# Nanobody variants against a Cytophagales outer membrane protein beta-barrel domain-containing protein

Target sequence: MKTNLFATALTLALLMGWAWAHAQVRLDLESGLVLGTNYNKVRIPNQGGTTFNLAEDLSVKPKVFYRIRLGYTIADRHTISALYAPLTVRYEGAFPQPVNYNNVVFPADRATTAYYTFNSYRLTYRYDFVRRERWRVGAGLTAKIRDANVRLVSENRDTGYDNVGFVPLLNVYAAYRPTEQWTILVEGDALGSRFGRAEDIFAGLAYQLSPAVGLKAGYRVVEGGADVDDVYNFTWINYASVGLLVNF

Starting nanobody (VHH), numbered sequentially along the chain: QLQLVETGGGLVKPGGSLRLSCVVSGFSIILSSLAWVRQAPGKELEWVSSINAIGGRAYYEDSVKGRFTISTDNAKNTLYLQMSSLKPEDTAVYYCARKEIGWLPIPGKYDHWGQGTQVTVSS

All structures and binding changes here are computed predictions, not measurements.

## Variant 1

Binder R57 (CDR2) forms salt bridges with target D147 and D162. In CDR3, K99 grazes target Y161 and D162, while L104 pairs backbones with target F166. With R57->L, K99->A and L104->V, is predicted binding tightened or loosened?

Greatly loosened, by the look of it, and no reliable pose emerges. Losing the salt bridges is a plausible cause, though no mutation is isolated.

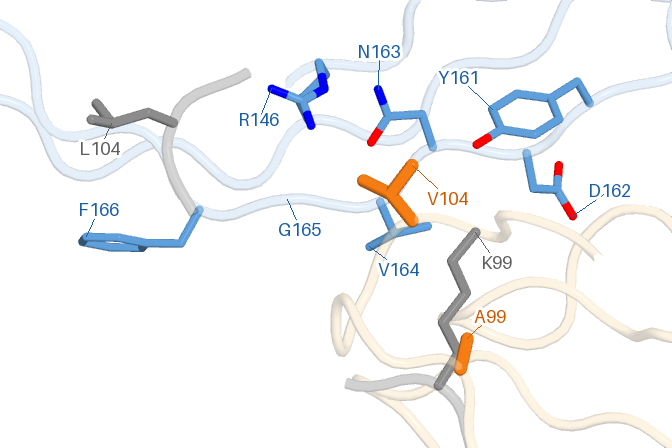
L104->V and K99->A on the earlier pose near target D162 and F166, with old side chains gray, new ones orange and target residues blue. In every panel, a dashed line is a polar contact in that particular model; the text goes by what most predictions agree on, which may be fewer bonds.

## Variant 2

Binder P105 (CDR3) rests against target F195 and A226. Is predicted binding enhanced by P105->F?

Yes, enhanced, and this becomes the current lead. The phenylalanine keeps target F195 and trades A226 for L191, G196 and R197, so its larger ring probably buries more surface.

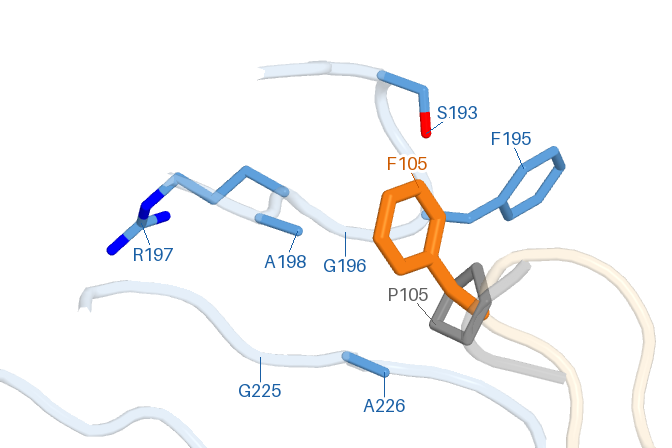
P105->F beside target F195, G196 and R197.

## Variant 3

In CDR2, N52 hydrogen-bonds to target D147, which binder G55 only brushes. Binder F105 covers the target's F195 patch. Would N52->S, G55->S and F105->G be expected to bind better or worse than the current lead?

Neither; about the same. Both serines make little contact, but the G105 backbone bonds to target N163 and binder I106 settles on target F195, perhaps offsetting the losses.

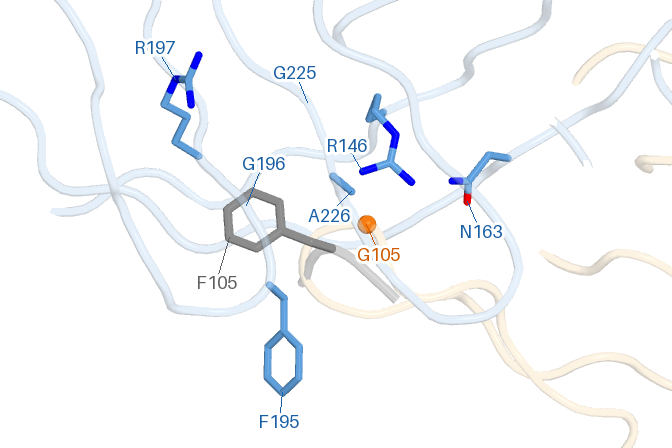
F105->G near target N163 and F195.

## Variant 4

Binder R57 bridges target D147 and D162, while Y59 (CDR2) hydrogen-bonds to target N149. What is your verdict on R57->E with Y59->H: a help, a hindrance, or neither for predicted binding?

A hindrance. Both new residues make only glancing contact. Glutamate probably suits this acidic patch poorly, and histidine may lack the tyrosine's reach.

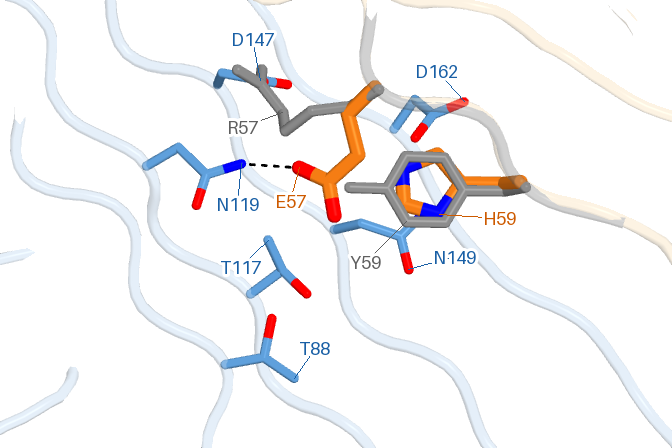
R57->E and Y59->H near target D147, N149 and D162, with the old binder overlaid on the new pose.

## Variant 5

Binder I54 (CDR2) skims target Y121 and D147, binder R57 holds its salt bridges, and G102 (CDR3) pairs backbones with target V164 and F166. Would I54->M, R57->Y and G102->F be expected to raise or lower binding?

Lower it sharply, most likely. The nanobody cannot be placed with confidence. Lost charge and crowding at the paired backbone could both contribute.

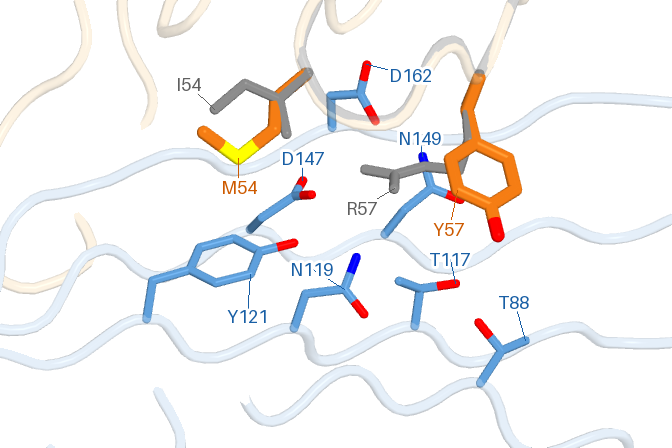
R57->Y and I54->M on the earlier pose near target Y121, D147 and D162.

## Variant 6

Binder I54 lightly touches target Y121 and D147, and W103 (CDR3) lies against target F166. With I54->L and W103->F, is predicted binding tightened or loosened?

Tightened, by the look of it, and both mutations carry forward. L54 packs against target D147, while F103 reaches target P168 as well as F166. Either may improve the fit while staying hydrophobic.

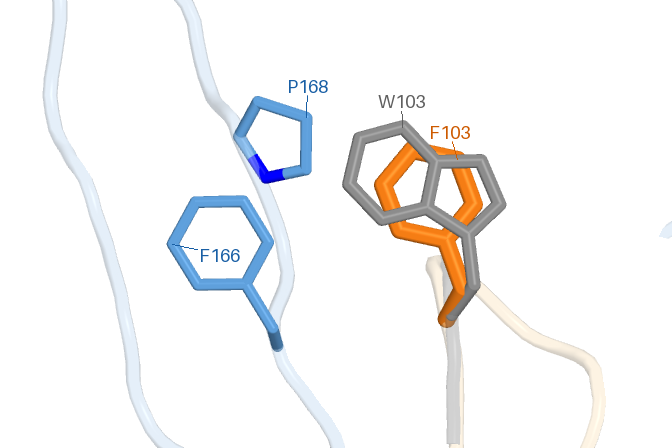
W103->F beside target F166 and P168.

## Variant 7

Binder Y59 hydrogen-bonds to target N149 and lies across R151, T159 and G160. Is predicted binding enhanced by Y59->R?

No, diminished. Arginine bonds to the backbone of target G160 but gives up N149 and R151. A neutral, hydrogen-bonding ring probably suits a site beside positively charged R151 better.

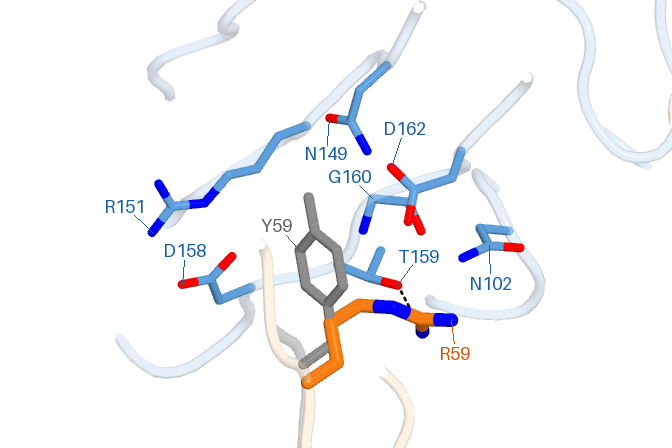
Y59->R near target N149, R151 and G160.

## Variant 8

Binder L54 sits against target D147. Would L54->Y be expected to bind better or worse than the current lead?

Worse, although tyrosine adds a hydrogen bond to target D147 and contact with Y121. These gains do not explain the result; packing lost elsewhere by binder N52 and P107 may matter.

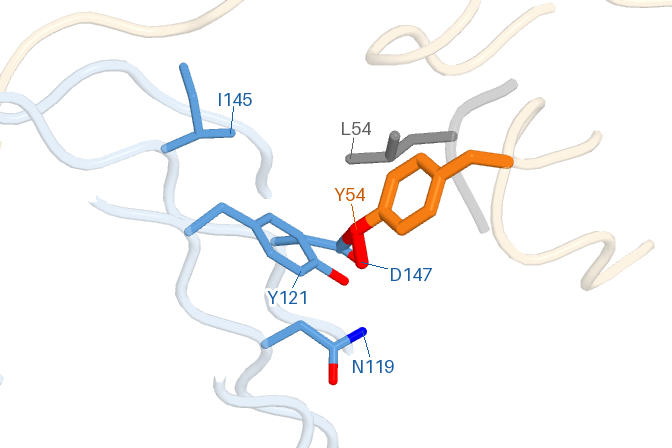
L54->Y beside target Y121 and D147.

## Variant 9

Binder S33 (CDR1) grazes target D162, binder E100 (CDR3) has no stable partner, and binder F105 covers target F195, G196 and R197. Are S33->I, E100->G and F105->G a help, a hindrance, or neither for predicted binding?

A help, and all three join the current lead. I33 packs against target D162, the G105 backbone bonds to target N163, and binder N52 gains hydrogen bonds to target D147 and D162. Removing a negative charge may also suit this acidic site, but the credit cannot be divided.

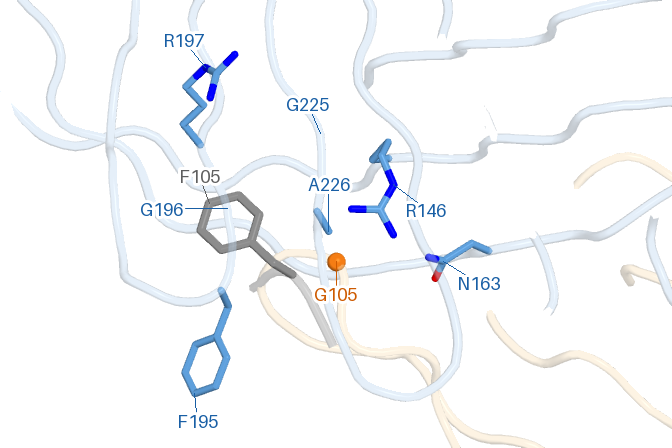
F105->G near target N163, F195 and R197.

## Variant 10

Binder I101 (CDR3) lies along target V164, G165 and F166, and binder G105 bonds to target N163. Would I101->L and G105->F be expected to raise or lower binding?

Neither; they would likely leave it unchanged. L101 trades target F166 for I145, while F105 regains the target's F195 patch in place of the N163 bond. As in variant 3, glycine and phenylalanine seem comparable options at 105.

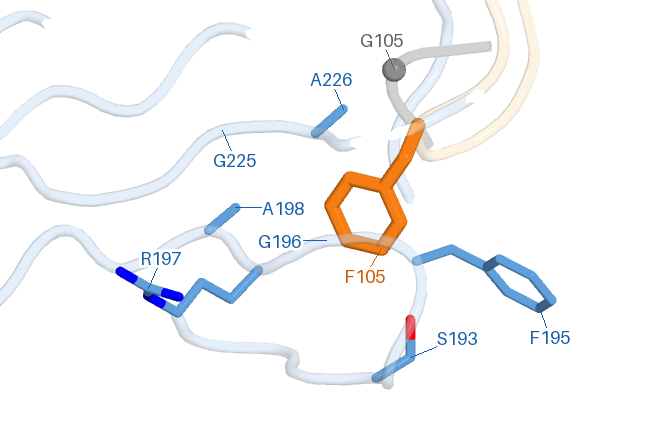
G105->F beside target F195, R197 and A226.

## Variant 11

Binder L104 pairs backbones with target F166 and touches P168. With L104->W, is predicted binding tightened or loosened?

Seemingly neither. Tryptophan keeps the pairing and spreads over target V167, L191, F195 and their neighbors. However, binder N52 loses its bond to target D162, and binder P107 leaves target N163 and V231, possibly cancelling the gain.

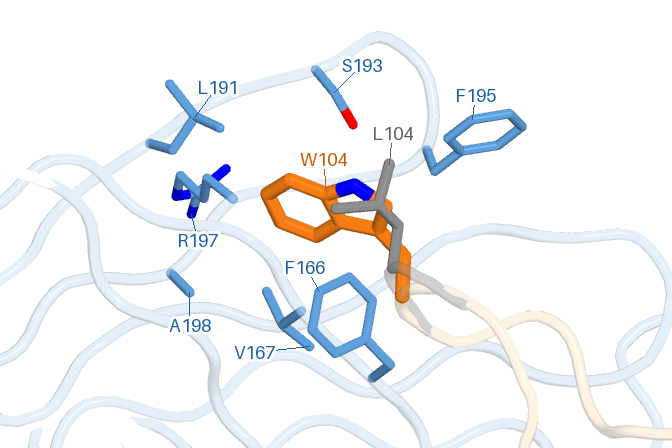
L104->W among target V167, L191 and F195.

## Variant 12

Binder G55 brushes target D147. In CDR3, I101 follows target V164 through F166, and I106 meets target F195 and V228. Is predicted binding enhanced by G55->N, I101->Y and I106->L?

No, greatly diminished. N55 bonds to target D147 and L106 keeps the same partners, but Y101 retains only target V164. The bulky ring may fit this strand poorly, though losing glycine's flexibility at 55 could also hurt.

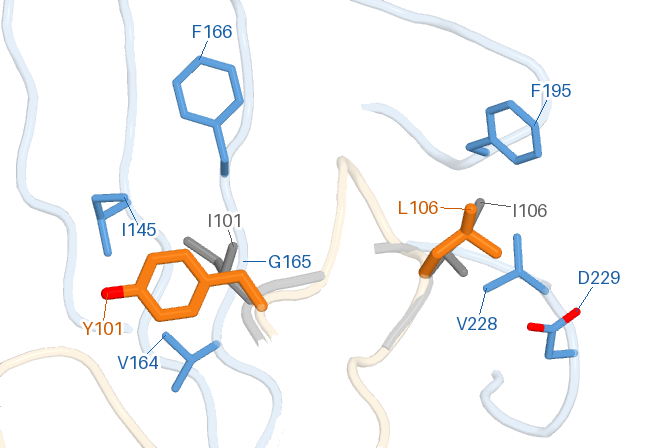
I101->Y and I106->L near target V164, F195 and V228.

## Variant 13

Binder G102 pairs backbones with target V164 and F166, while binder F103 contacts target F166 and P168. Would G102->W with F103->Y be expected to bind better or worse than the current lead?

Worse. W102 keeps the pairing and adds contacts including target N163 and V228, but Y103 loses target P168. Binder G105, I106 and P107 lose their contacts with those first two residues, suggesting that tryptophan displaces its own loop.

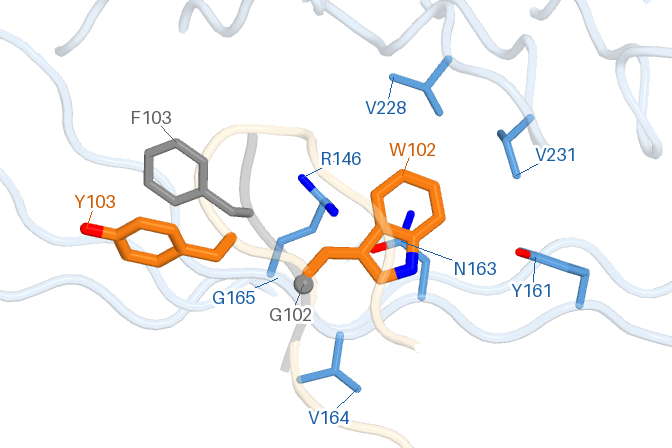
G102->W and F103->Y near target Y161, N163 and V228.

## Variant 14

Binder N52 bonds to target D147 and D162. In CDR3, L104 touches target P168, and I106 meets target F195 and V228. What is your verdict on N52->S, L104->F and I106->F: a help, a hindrance, or neither for predicted binding?

Neither, really. S52 loses both hydrogen bonds, F104 adds target V167, L191 and G196, and F106 keeps the same partners. Extra packing may balance the polar losses.

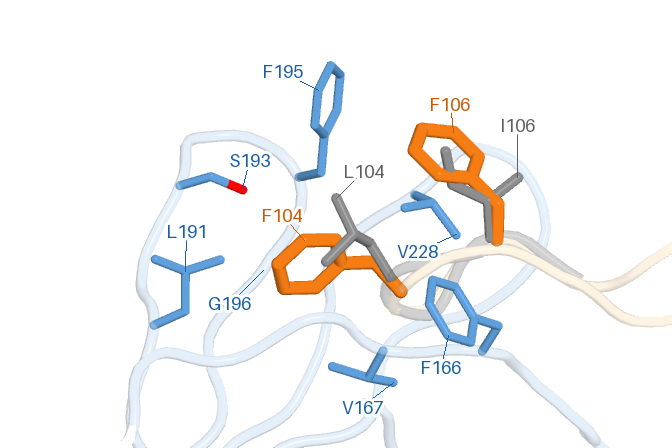
L104->F and I106->F near target L191, F195 and V228.

## Variant 15

Binder G102 pairs with the target strand at V164 and F166, and binder F103 covers target F166 and P168. Would G102->P and F103->D be expected to raise or lower binding?

Lower it greatly, most likely, with no dependable pose. Proline lacks the backbone NH used in strand pairing, and aspartate would put a charge against a nonpolar surface. Either could be responsible.

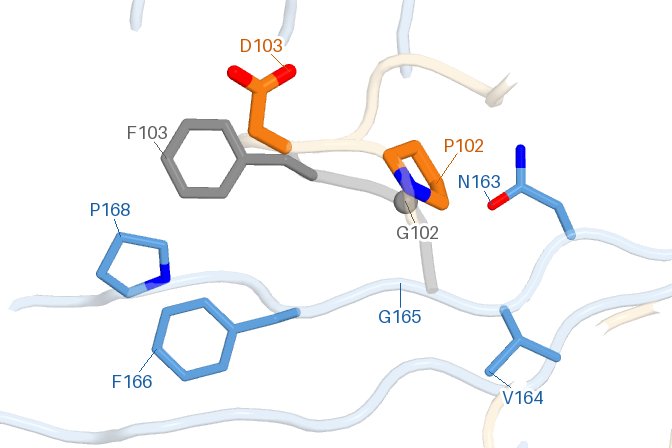
G102->P and F103->D on the earlier pose near target V164, F166 and P168.

## Variant 16

Binder L31 (CDR1) rests on target I145, and binder F103 on target F166 and P168. With L31->R and F103->V, is predicted binding tightened or loosened?

Much loosened, by the look of it. R31 finds no lasting partner and V103 scarcely reaches target F166, so lost hydrophobic packing is the likely cause.

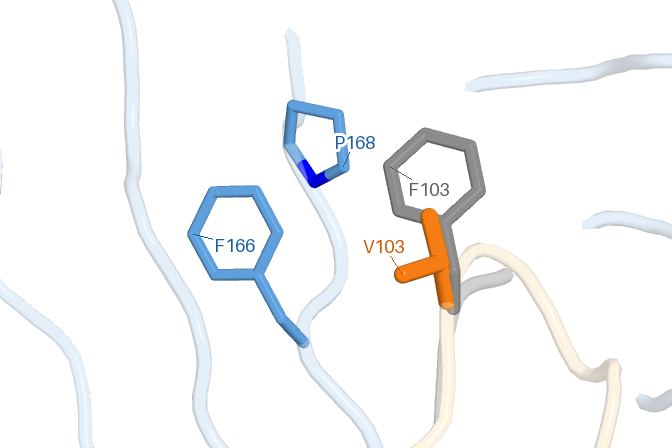
F103->V beside target F166 and P168.

## What this target wants

Variant 9 is the best overall and is predicted to bind far better than the start. It carries S33->I, I54->L, E100->G, W103->F and P105->G.

Final sequence: QLQLVETGGGLVKPGGSLRLSCVVSGFSIILSILAWVRQAPGKELEWVSSINALGGRAYYEDSVKGRFTISTDNAKNTLYLQMSSLKPEDTAVYYCARKGIGFLGIPGKYDHWGQGTQVTVSS

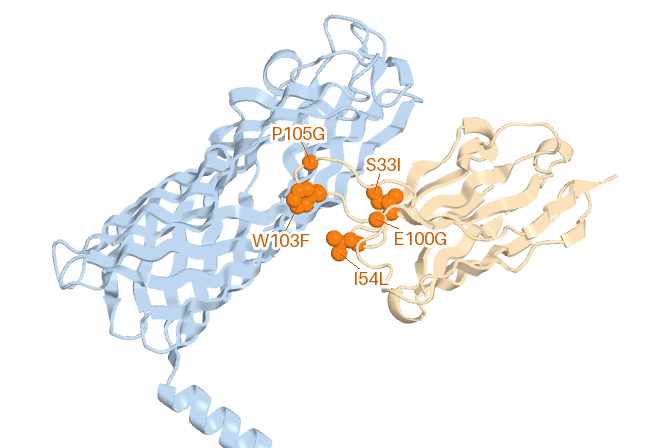
The final complex, with the target pale blue, the binder pale orange and side chains that differ from the start as orange spheres.

Around target D147, N149 and D162, the predictions favor a positive R57 and an aromatic, hydrogen-bonding Y59 on the binder, supported by N52 and aliphatic side chains at 33 and 54.

Along the target strand from V164 to P168, they favor backbone pairing through binder G102 and residue 104, with isoleucine or leucine at 101 and phenylalanine at 103. Nonpolar binder residues at 31 and 106 cover target I145 and F195. Binder position 104 tolerates aromatic rings without clear gain, and 105 accepts glycine or phenylalanine.

The predictions disfavor tyrosine at binder position 54 and arginine at 59. Combined mutations also argue, less directly, against replacing R57 or G102, placing a charge at 31 or 103, shrinking 103 to valine, or putting tyrosine at 101. Added contacts should always be weighed against those they displace.